Engineer: The target is a bacterial RNA polymerase sigma-70 region 4 domain-containing protein.

Target sequence: MTKEELREYRWLVKNIQEMEDELAELETQATHITSSLKEDVVDYTSCKDKMSGQVARIIELQDTINEQLARMYALQKSIREKIANMPEREKRLLTLKYIEGMTWEEVAVGMDYSWQHIHRLHSRALRLINKKMR

Starting minibinder: SDMETYRELKRVGLRVHADPDSVTAEDIQLLRDIIAEYKARAEAGDPDARLIYLTARLLLAFFTGLYEIKLASQ

Modelled complex:
């Protein structure tokens, strides 16, 4: 396992968040369309077509997000298995940074380490992960 | 289970997409029940619950609109 796998996991989590943000934006559109129906100035045929099209988009996004969640859980499991035998401090640092998605400041506070100690520990953790752990 | 609820949302969504006039008051109540069931887990950050919760809220908004159109055209 390499730094690329850790980075891929972070990108997957971010991509899921972005797709869920798209879902939330569709809710705003739904509220607008529904409010327009009550004003009696709306073309009912056009509204029905627009709403039906958005239902299809919701289902497409749901399917895509569900597939990405399955991928996310599988990759997280793979990462956890590959770091399981690492020394505790290095394993905890990688877990906090790459699985839980903490900023380096949050990791330093959470582990009660100086910035320089965190940097050295991170470099050591990456060397151990690339060395294939014997 | 979450998988059963996911399938239910998809089935109902695809049916109403294919035939918008098939939307019923029972569909709307189903969505409200799902929203209530999943709200706490979704707000706590459970990704599977959040997907179900957001999907159900969205479908409720559009189904409510489609149902009003259906009633107005009768």
């Amino acid at each position: 396992m390499t730094k690329e796998e850790l980075r891929e996991y972070r990108w997957l989590v971010k991509n899921i968040q972005e797709m869920e943000d798209e879902l939330a934006e569709l809710e705003t559109q739904a509220t607008h369309i529904t409010s327009s129906l009550k004003e009696d100035v709306v073309d009912y045929t056009s509204c029905k077509d627009k709403m039906s099209g958005q239902v299809a988009r919701i289902i497409e996004l749901q399917d895509t997000i569900n597939e990405q969640l399955a991928r996310m859980y599988a990759l997280q499991k793979s990462i956890r298995e590959k770091i399981a035998n690492m020394p505790e401090r290095e394993k905890r640092l990688l877990t906090l940074k790459y699985i839980e998605g903490m900023t380096w400041e949050e990791v330093a506070v959470g582990m009660d380490y100086s910035w320089q100690h965190i940097h050295r520990l991170h470099s050591r953790a990456l060397r151990l992960i690339n060395k294939k752990m014997r | 289970s979450d998988m059963e609820t996911y399938r239910e949302l998809k089935r109902v969504g695809l049916r109403v997409h294919a035939d918008p006039d098939s939307v019923t008051a029972e569909d709307i109540q189903l969505l409200r029940d799902i929203i209530a069931e999943y709200k706490a887990r979704a707000e706590a950050g459970d990704p599977d619950a959040r997907l179900i919760y957001l999907t159900a809220r969205l479908l409720l908004a559009f189904f409510t609109g489609l149902y009003e159109i259906k009633l107005a055209s009768q």

All structures and binding changes here are computed predictions, not lab measurements.

Could swapping binder lysine 10 to tryptophan and leucine 59 to asparagine weaken the interaction?

Analyst: Yes, predicted binding drops sharply, so the starting design remains the incumbent. Lys10, on helix 1, forms a salt bridge with target Asp63, while Leu59, on helix 3, rests against target Val55 and Ile58. The variant has no reliable pose. Losing the charge pair or putting an amide against hydrophobic residues could each be responsible.

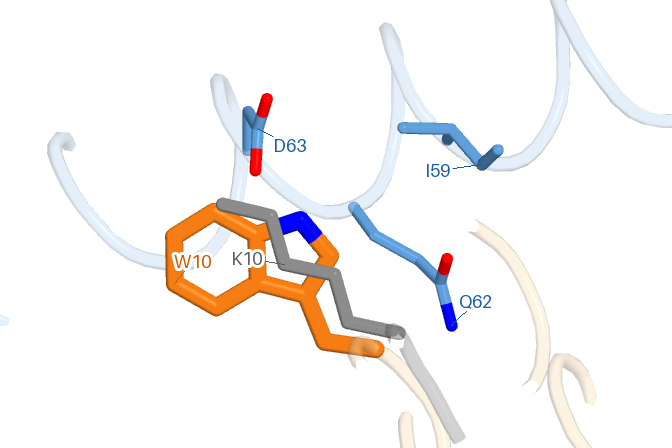
Lysine 10 to tryptophan near target Ile59, Gln62 and Asp63, with the old side chain gray, the new one orange and target residues blue. Dashes in these pictures mark polar contacts in a single prediction; a bond that most other predictions lack is treated as absent in the text.

Engineer: Quick check on aspartate 48 to asparagine with phenylalanine 63 to tyrosine: gain, loss, or wash?

Analyst: A predicted loss. On helix 3, Asn48 still touches target Tyr73 but lacks the aspartate's hydrogen bond, and Tyr63 only grazes target Val55, where phenylalanine sits snugly. Either could matter, and neither is kept.

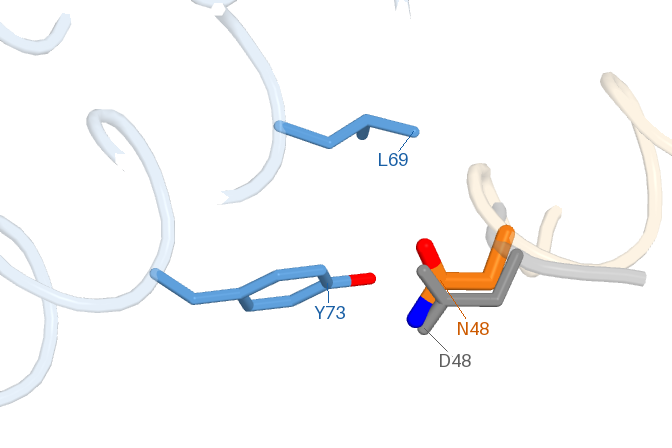
Aspartate 48 to asparagine near target Leu69 and Tyr73.

Engineer: Does tyrosine 6 to lysine with phenylalanine 62 to leucine retain, exceed, or fall short of the incumbent's binding?

Analyst: It is predicted to exceed it, and becomes the incumbent. On helix 1, Lys6 trades tyrosine's hydrogen bond to target Asp63 for one to Asn66, plus a backbone hydrogen bond with Gln62. On helix 3, Leu62 keeps the ring's contacts with target Ala30, Met51, Gln54 and Val55, though not Ile58. The swaps arrive together, so neither earns sole credit.

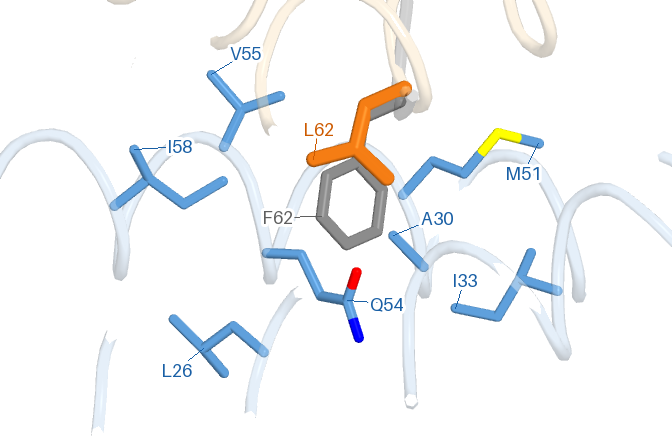
Phenylalanine 62 to leucine among target Ala30, Met51, Gln54, Val55 and Ile58.

Engineer: Could glutamate 37 to arginine weaken the interaction?

Analyst: Unlikely; predicted binding stays similar, and the incumbent stands. Neither side chain at this helix 2 position makes lasting contact with the target, which probably explains why reversing the charge matters little.

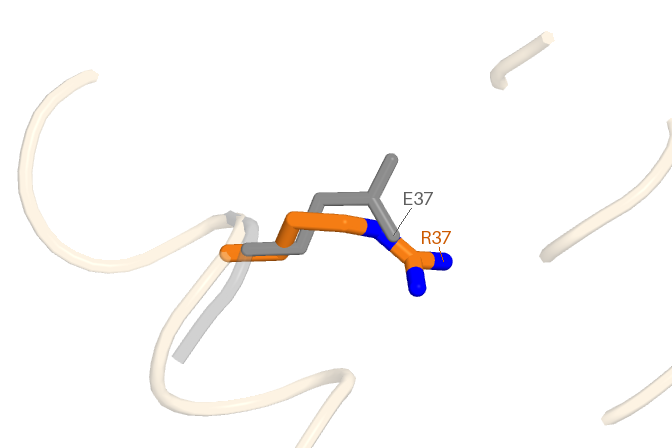
Glutamate 37 to arginine, with no target residue close enough to show.

Engineer: Lysine 10 to tyrosine: gain, loss, or wash?

Analyst: A predicted wash, so lysine stays. Tyrosine keeps the contact with target Ile59 but loses the Asp63 salt bridge, while binder Thr55 gains contact with target Gln62. The bridge looks dispensable here, which casts suspicion on binder Asn59 in the earlier pair without clearing tryptophan.

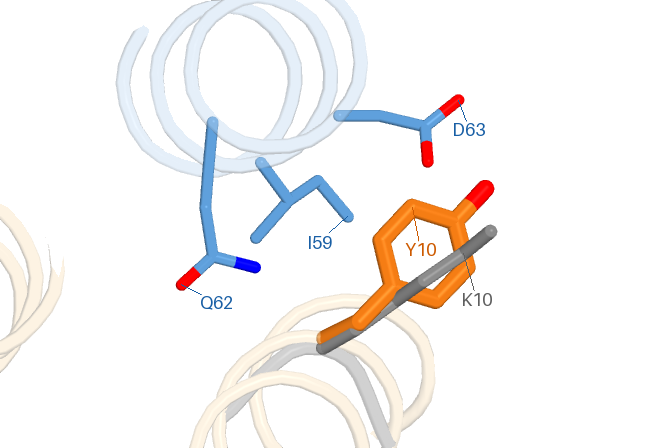
Lysine 10 to tyrosine near target Ile59, Gln62 and Asp63.

Engineer: Does aspartate 48 to arginine match, beat, or trail the incumbent?

Analyst: It trails in predicted binding and is dropped. Arginine lies against target Tyr73 without hydrogen bonding to it. Binder Lys6 also loses its backbone bond with target Gln62, and binder Leu54 its contact with target Leu23. Both replacements for Asp48 lose the Tyr73 bond, suggesting that a carboxylate is the better partner for that hydroxyl.

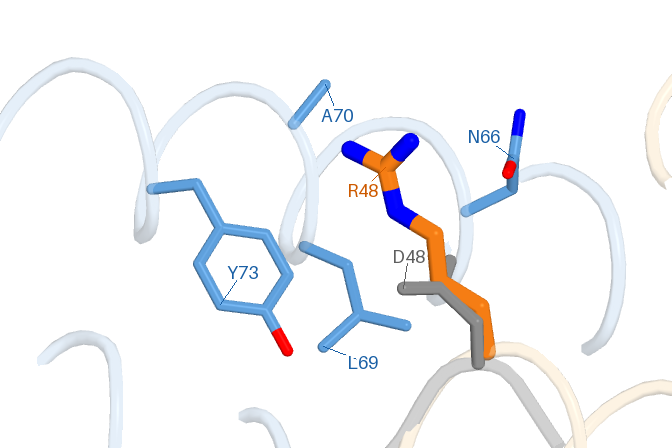
Aspartate 48 to arginine near target Asn66, Leu69 and Tyr73.

Engineer: Might threonine 55 to asparagine weaken binding?

Analyst: Yes, that is the prediction, so threonine stays. Thr55, on helix 3, only brushes target Leu23, Ile58 and Gln62. Asparagine adds a hydrogen bond to Gln62, but binder Leu51 loses target Gln62 and Asn66, and binder Pro47 loses target Leu69. The new bond apparently fails to repay the disturbed packing.

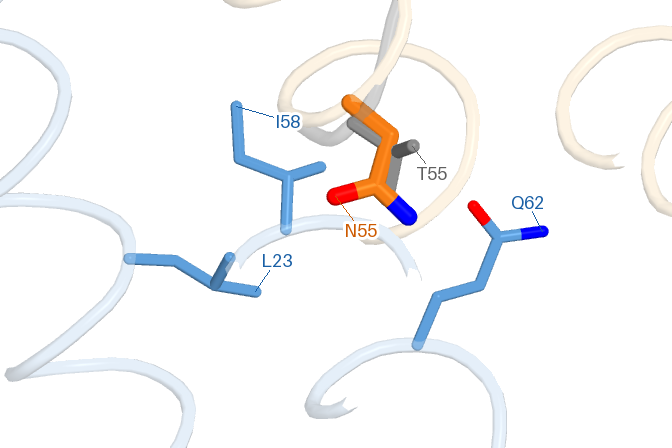
Threonine 55 to asparagine near target Leu23, Ile58 and Gln62.

Engineer: Is leucine 54 to isoleucine with leucine 59 to phenylalanine a gain, loss, or wash?

Analyst: A wash in the predictions, and neither is kept. On helix 3, Ile54 still meets target Leu23, and Phe59 still meets target Val55 and Ile58, although binder Leu51 loses target Asn66. Both sites seem to tolerate another hydrophobic shape.

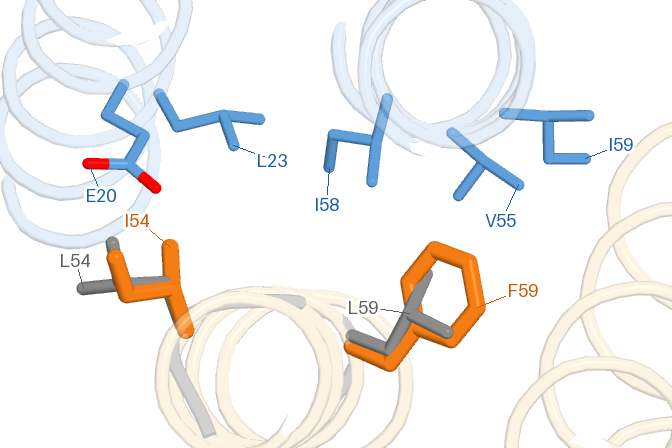
Leucine 54 to isoleucine and leucine 59 to phenylalanine near target Leu23, Val55 and Ile58.

Engineer: Does glycine 65 to arginine with leucine 66 to tryptophan retain, exceed, or fall short of the incumbent's binding?

Analyst: It is expected to retain it, so the incumbent holds. Late in helix 3, Arg65 reaches target Leu37, which glycine hardly touches. Trp66 adds target Tyr44 and Cys47 to leucine's Lys48 and Met51. Among other shifts, binder Leu62 loses target Met51 and binder Ile69 loses target Lys48, so the added bulk may mostly redistribute packing.

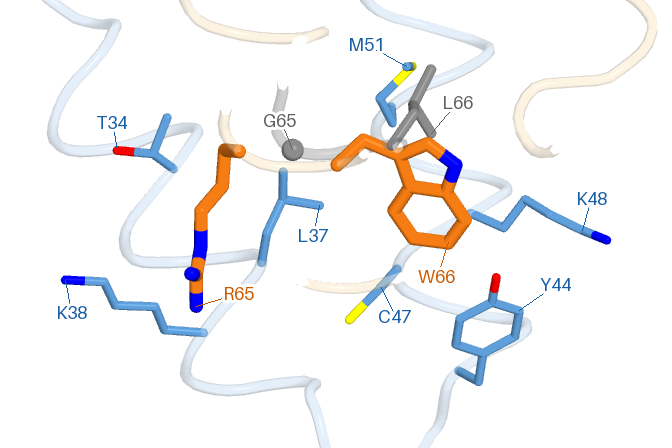
Glycine 65 to arginine and leucine 66 to tryptophan near target Leu37, Tyr44, Cys47, Lys48 and Met51.

Engineer: Could leucine 9 to glutamine with leucine 66 to tyrosine weaken the interaction?

Analyst: Yes, the predicted loss is large, and both are discarded. Leu9, on helix 1, only skims target Ile59 and Gln62, while Leu66 sits against target Lys48 and Met51. No dependable pose emerges, so contacts cannot identify the cause. Added polarity might disturb either the interface or the binder's own fold.

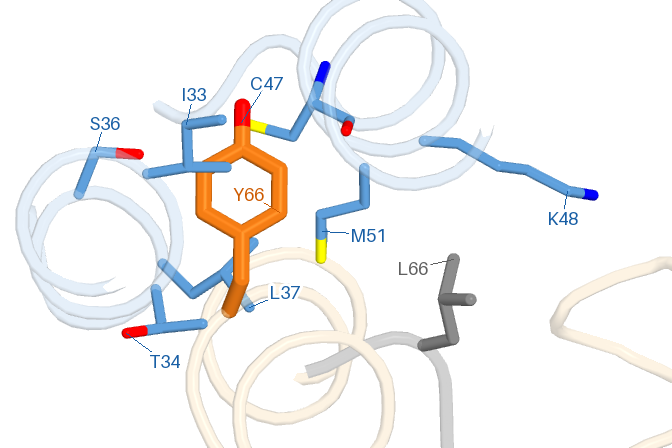
Leucine 66 to tyrosine, overlaid on the incumbent's pose, near target Leu37, Cys47, Lys48 and Met51.

Engineer: Histidine 17 to tyrosine with leucine 66 to phenylalanine: gain, loss, or wash?

Analyst: A computed wash, leaving the incumbent in place. On helix 1, Tyr17 keeps a backbone hydrogen bond with target Ser52 and contact with Ala56, but loses histidine's other bonding to Ser52. Phe66, like tryptophan, extends to target Tyr44 and Cys47. Extra packing may offset lost bonding, or both swaps may be neutral.

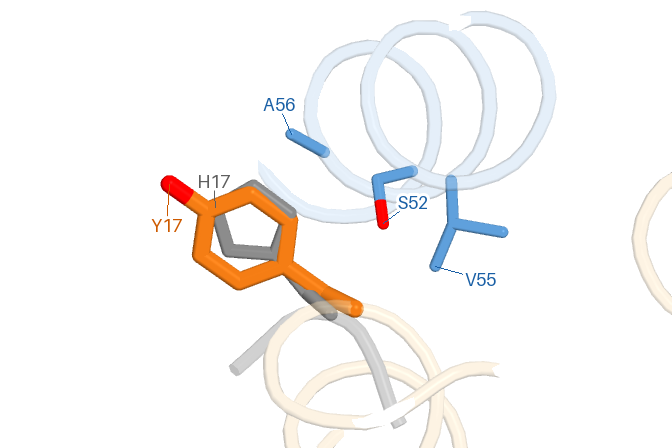
Histidine 17 to tyrosine near target Ser52, Val55 and Ala56.

Engineer: Does phenylalanine 63 to arginine match, exceed, or fall short of the incumbent?

Analyst: It falls far short in predicted binding, so phenylalanine stays. The ring rests on target Val55, whereas the arginine variant cannot be placed with confidence. A charge probably suits this hydrophobic spot poorly, which fits the earlier loss involving the more polar Tyr63.

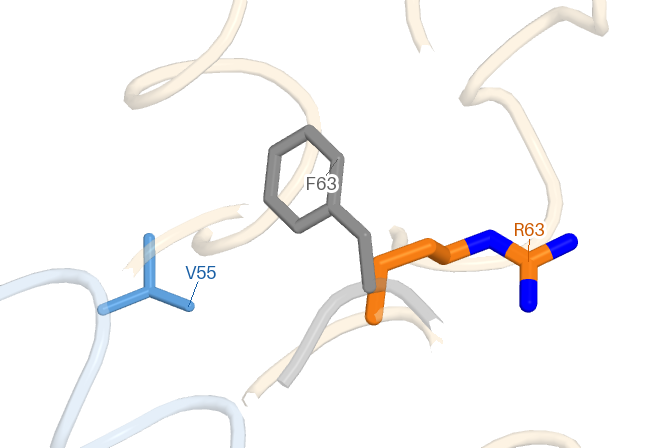
Phenylalanine 63 to arginine, overlaid on the incumbent's pose, beside target Val55.

Engineer: Could arginine 50 to histidine with leucine 62 to phenylalanine weaken binding?

Analyst: Yes, it is predicted to, and neither is kept. On helix 3, His50 replaces arginine's salt bridge to target Glu20 with a hydrogen bond. Phe62 adds target Leu26 and Ile58 to leucine's contacts. The lost charge pair is a plausible cause, but the restored ring may also contribute.

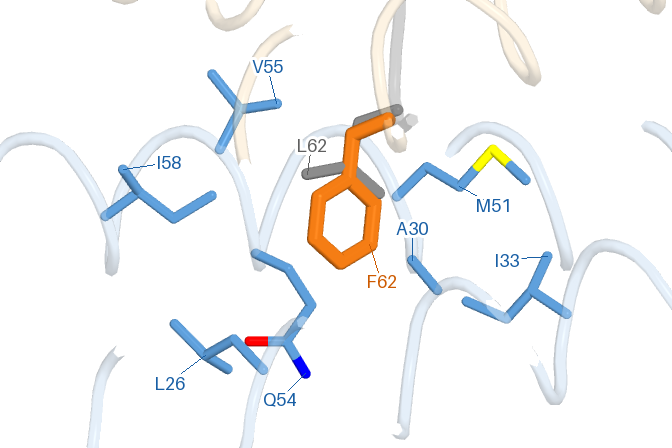
Leucine 62 to phenylalanine among target Leu26, Ala30, Met51, Gln54, Val55 and Ile58.

Engineer: Quick check on proline 47 to isoleucine with alanine 61 to leucine: gain, loss, or wash?

Analyst: A predicted wash, so the incumbent continues. On helix 3, Ile47 touches target Leu69 as proline does, and Leu61 firms up a marginal contact with target Ala30. Binder Leu51 changes partners and binder Lys10 loses target Ile59, so the shifts may cancel.

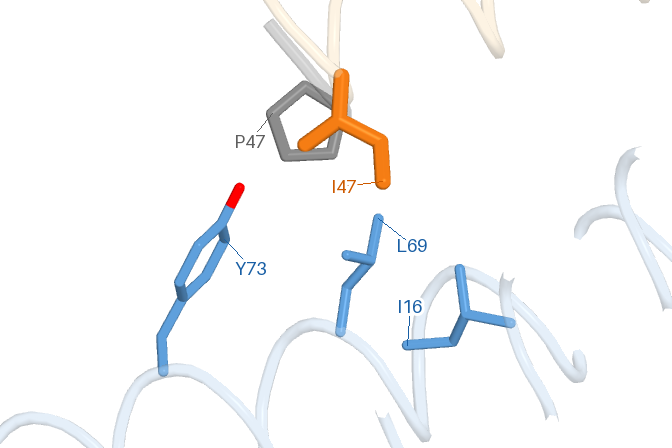
Proline 47 to isoleucine near target Ile16, Leu69 and Tyr73.

Engineer: Does leucine 58 to alanine retain, exceed, or fall short of the incumbent's binding?

Analyst: It exceeds it in the predictions and becomes the incumbent. Midway along helix 3, alanine keeps target Glu27 and Ile58 but gives up Leu23 and Leu26, and binder Leu59 loses target Val55. In return, binder Pro47 gains target Met72 and Tyr73, and binder Leu51 gains target Leu69. A smaller side chain may let the start of the helix settle closer.

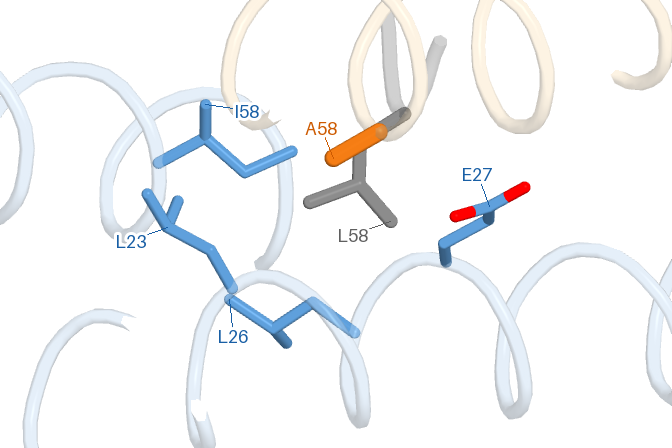
Leucine 58 to alanine near target Leu23, Leu26, Glu27 and Ile58.

Engineer: Could proline 20 to glutamate weaken the interaction?

Analyst: Unlikely; modelled binding stays similar, and proline remains. In this binder loop, glutamate keeps the contact with target Lys48 and adds a hydrogen bond to Ser52, while binder His17 loses target Val55. Competition from water may limit the new bond's value.

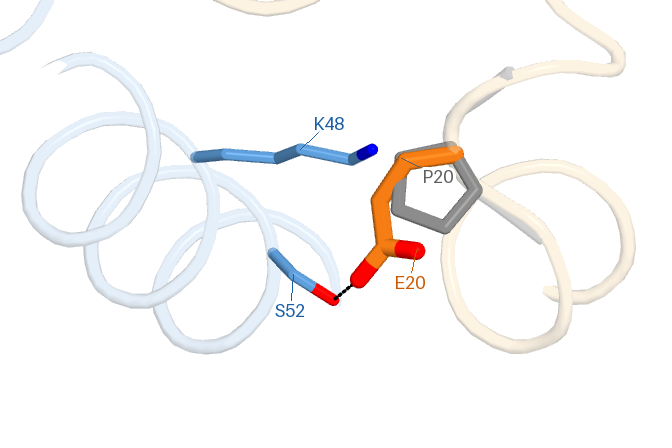
Proline 20 to glutamate near target Lys48 and Ser52.

Engineer: Glycine 13 to leucine with alanine 58 to lysine: gain, loss, or wash?

Analyst: A large predicted loss, so both are dropped. On helix 1, Leu13 presses against target Val55, Ile58 and Ile59, where glycine makes little contact. Lys58 keeps alanine's partners and hydrogen bonds to target Gln54 and the Leu26 backbone. However, binder Lys6 loses its backbone bond with target Gln62, and binder Lys10 its packing against target Ile59 and Asp63. The bulk may wedge the helices apart, or burying lysine's charge may be costly.

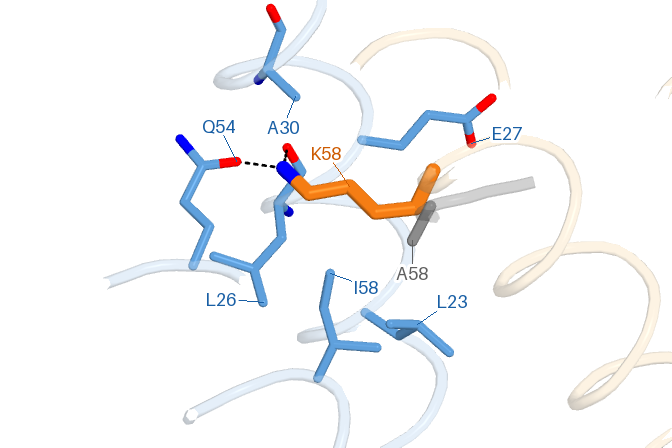
Alanine 58 to lysine near target Leu26, Glu27, Gln54 and Ile58.

Engineer: Which design comes out best overall?

Analyst: The one carrying tyrosine 6 to lysine, phenylalanine 62 to leucine and leucine 58 to alanine. Its predicted binding is far better than the starting design's, and its interface is confidently modelled.

Final sequence: SDMETKRELKRVGLRVHADPDSVTAEDIQLLRDIIAEYKARAEAGDPDARLIYLTARALLALFTGLYEIKLASQ

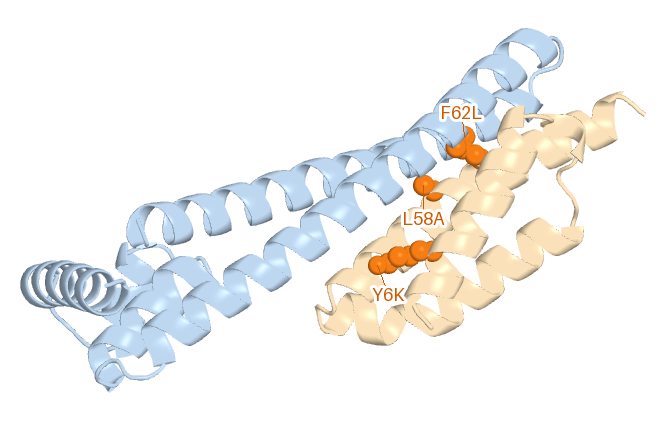
The final complex, with the target pale blue, the binder pale orange and side chains that differ from the start as orange spheres.

Engineer: What does this target want from a binder?

Analyst: The predictions favor a hydrophobic face on helix 3. Binder Leu59, Leu62, Phe63 and Leu66 cover the target patch around Met51, Val55 and Ile58, with binder Leu51, Leu54 and Ile69 extending the interface. Position 58 does best small, while 59 and 66 appear to tolerate phenylalanine.

Around that face, they favor matched polar partners: binder Asp48 for target Tyr73 and probably binder Arg50 for target Glu20. Binder Arg57 and Asp21 form salt bridges with target Glu27 and Lys48, though no swap tests them. On helix 1, Lys6 and His17 hydrogen bond to target Asn66 and Ser52, with Lys6 favored only as part of a pair with Leu62.

The predictions argue against arginine at binder positions 48 or 63 and asparagine at 55. Less certainly, because the swaps come paired, they disfavor added polarity at 9, 59 and 66, and added bulk at 13 and 58 together.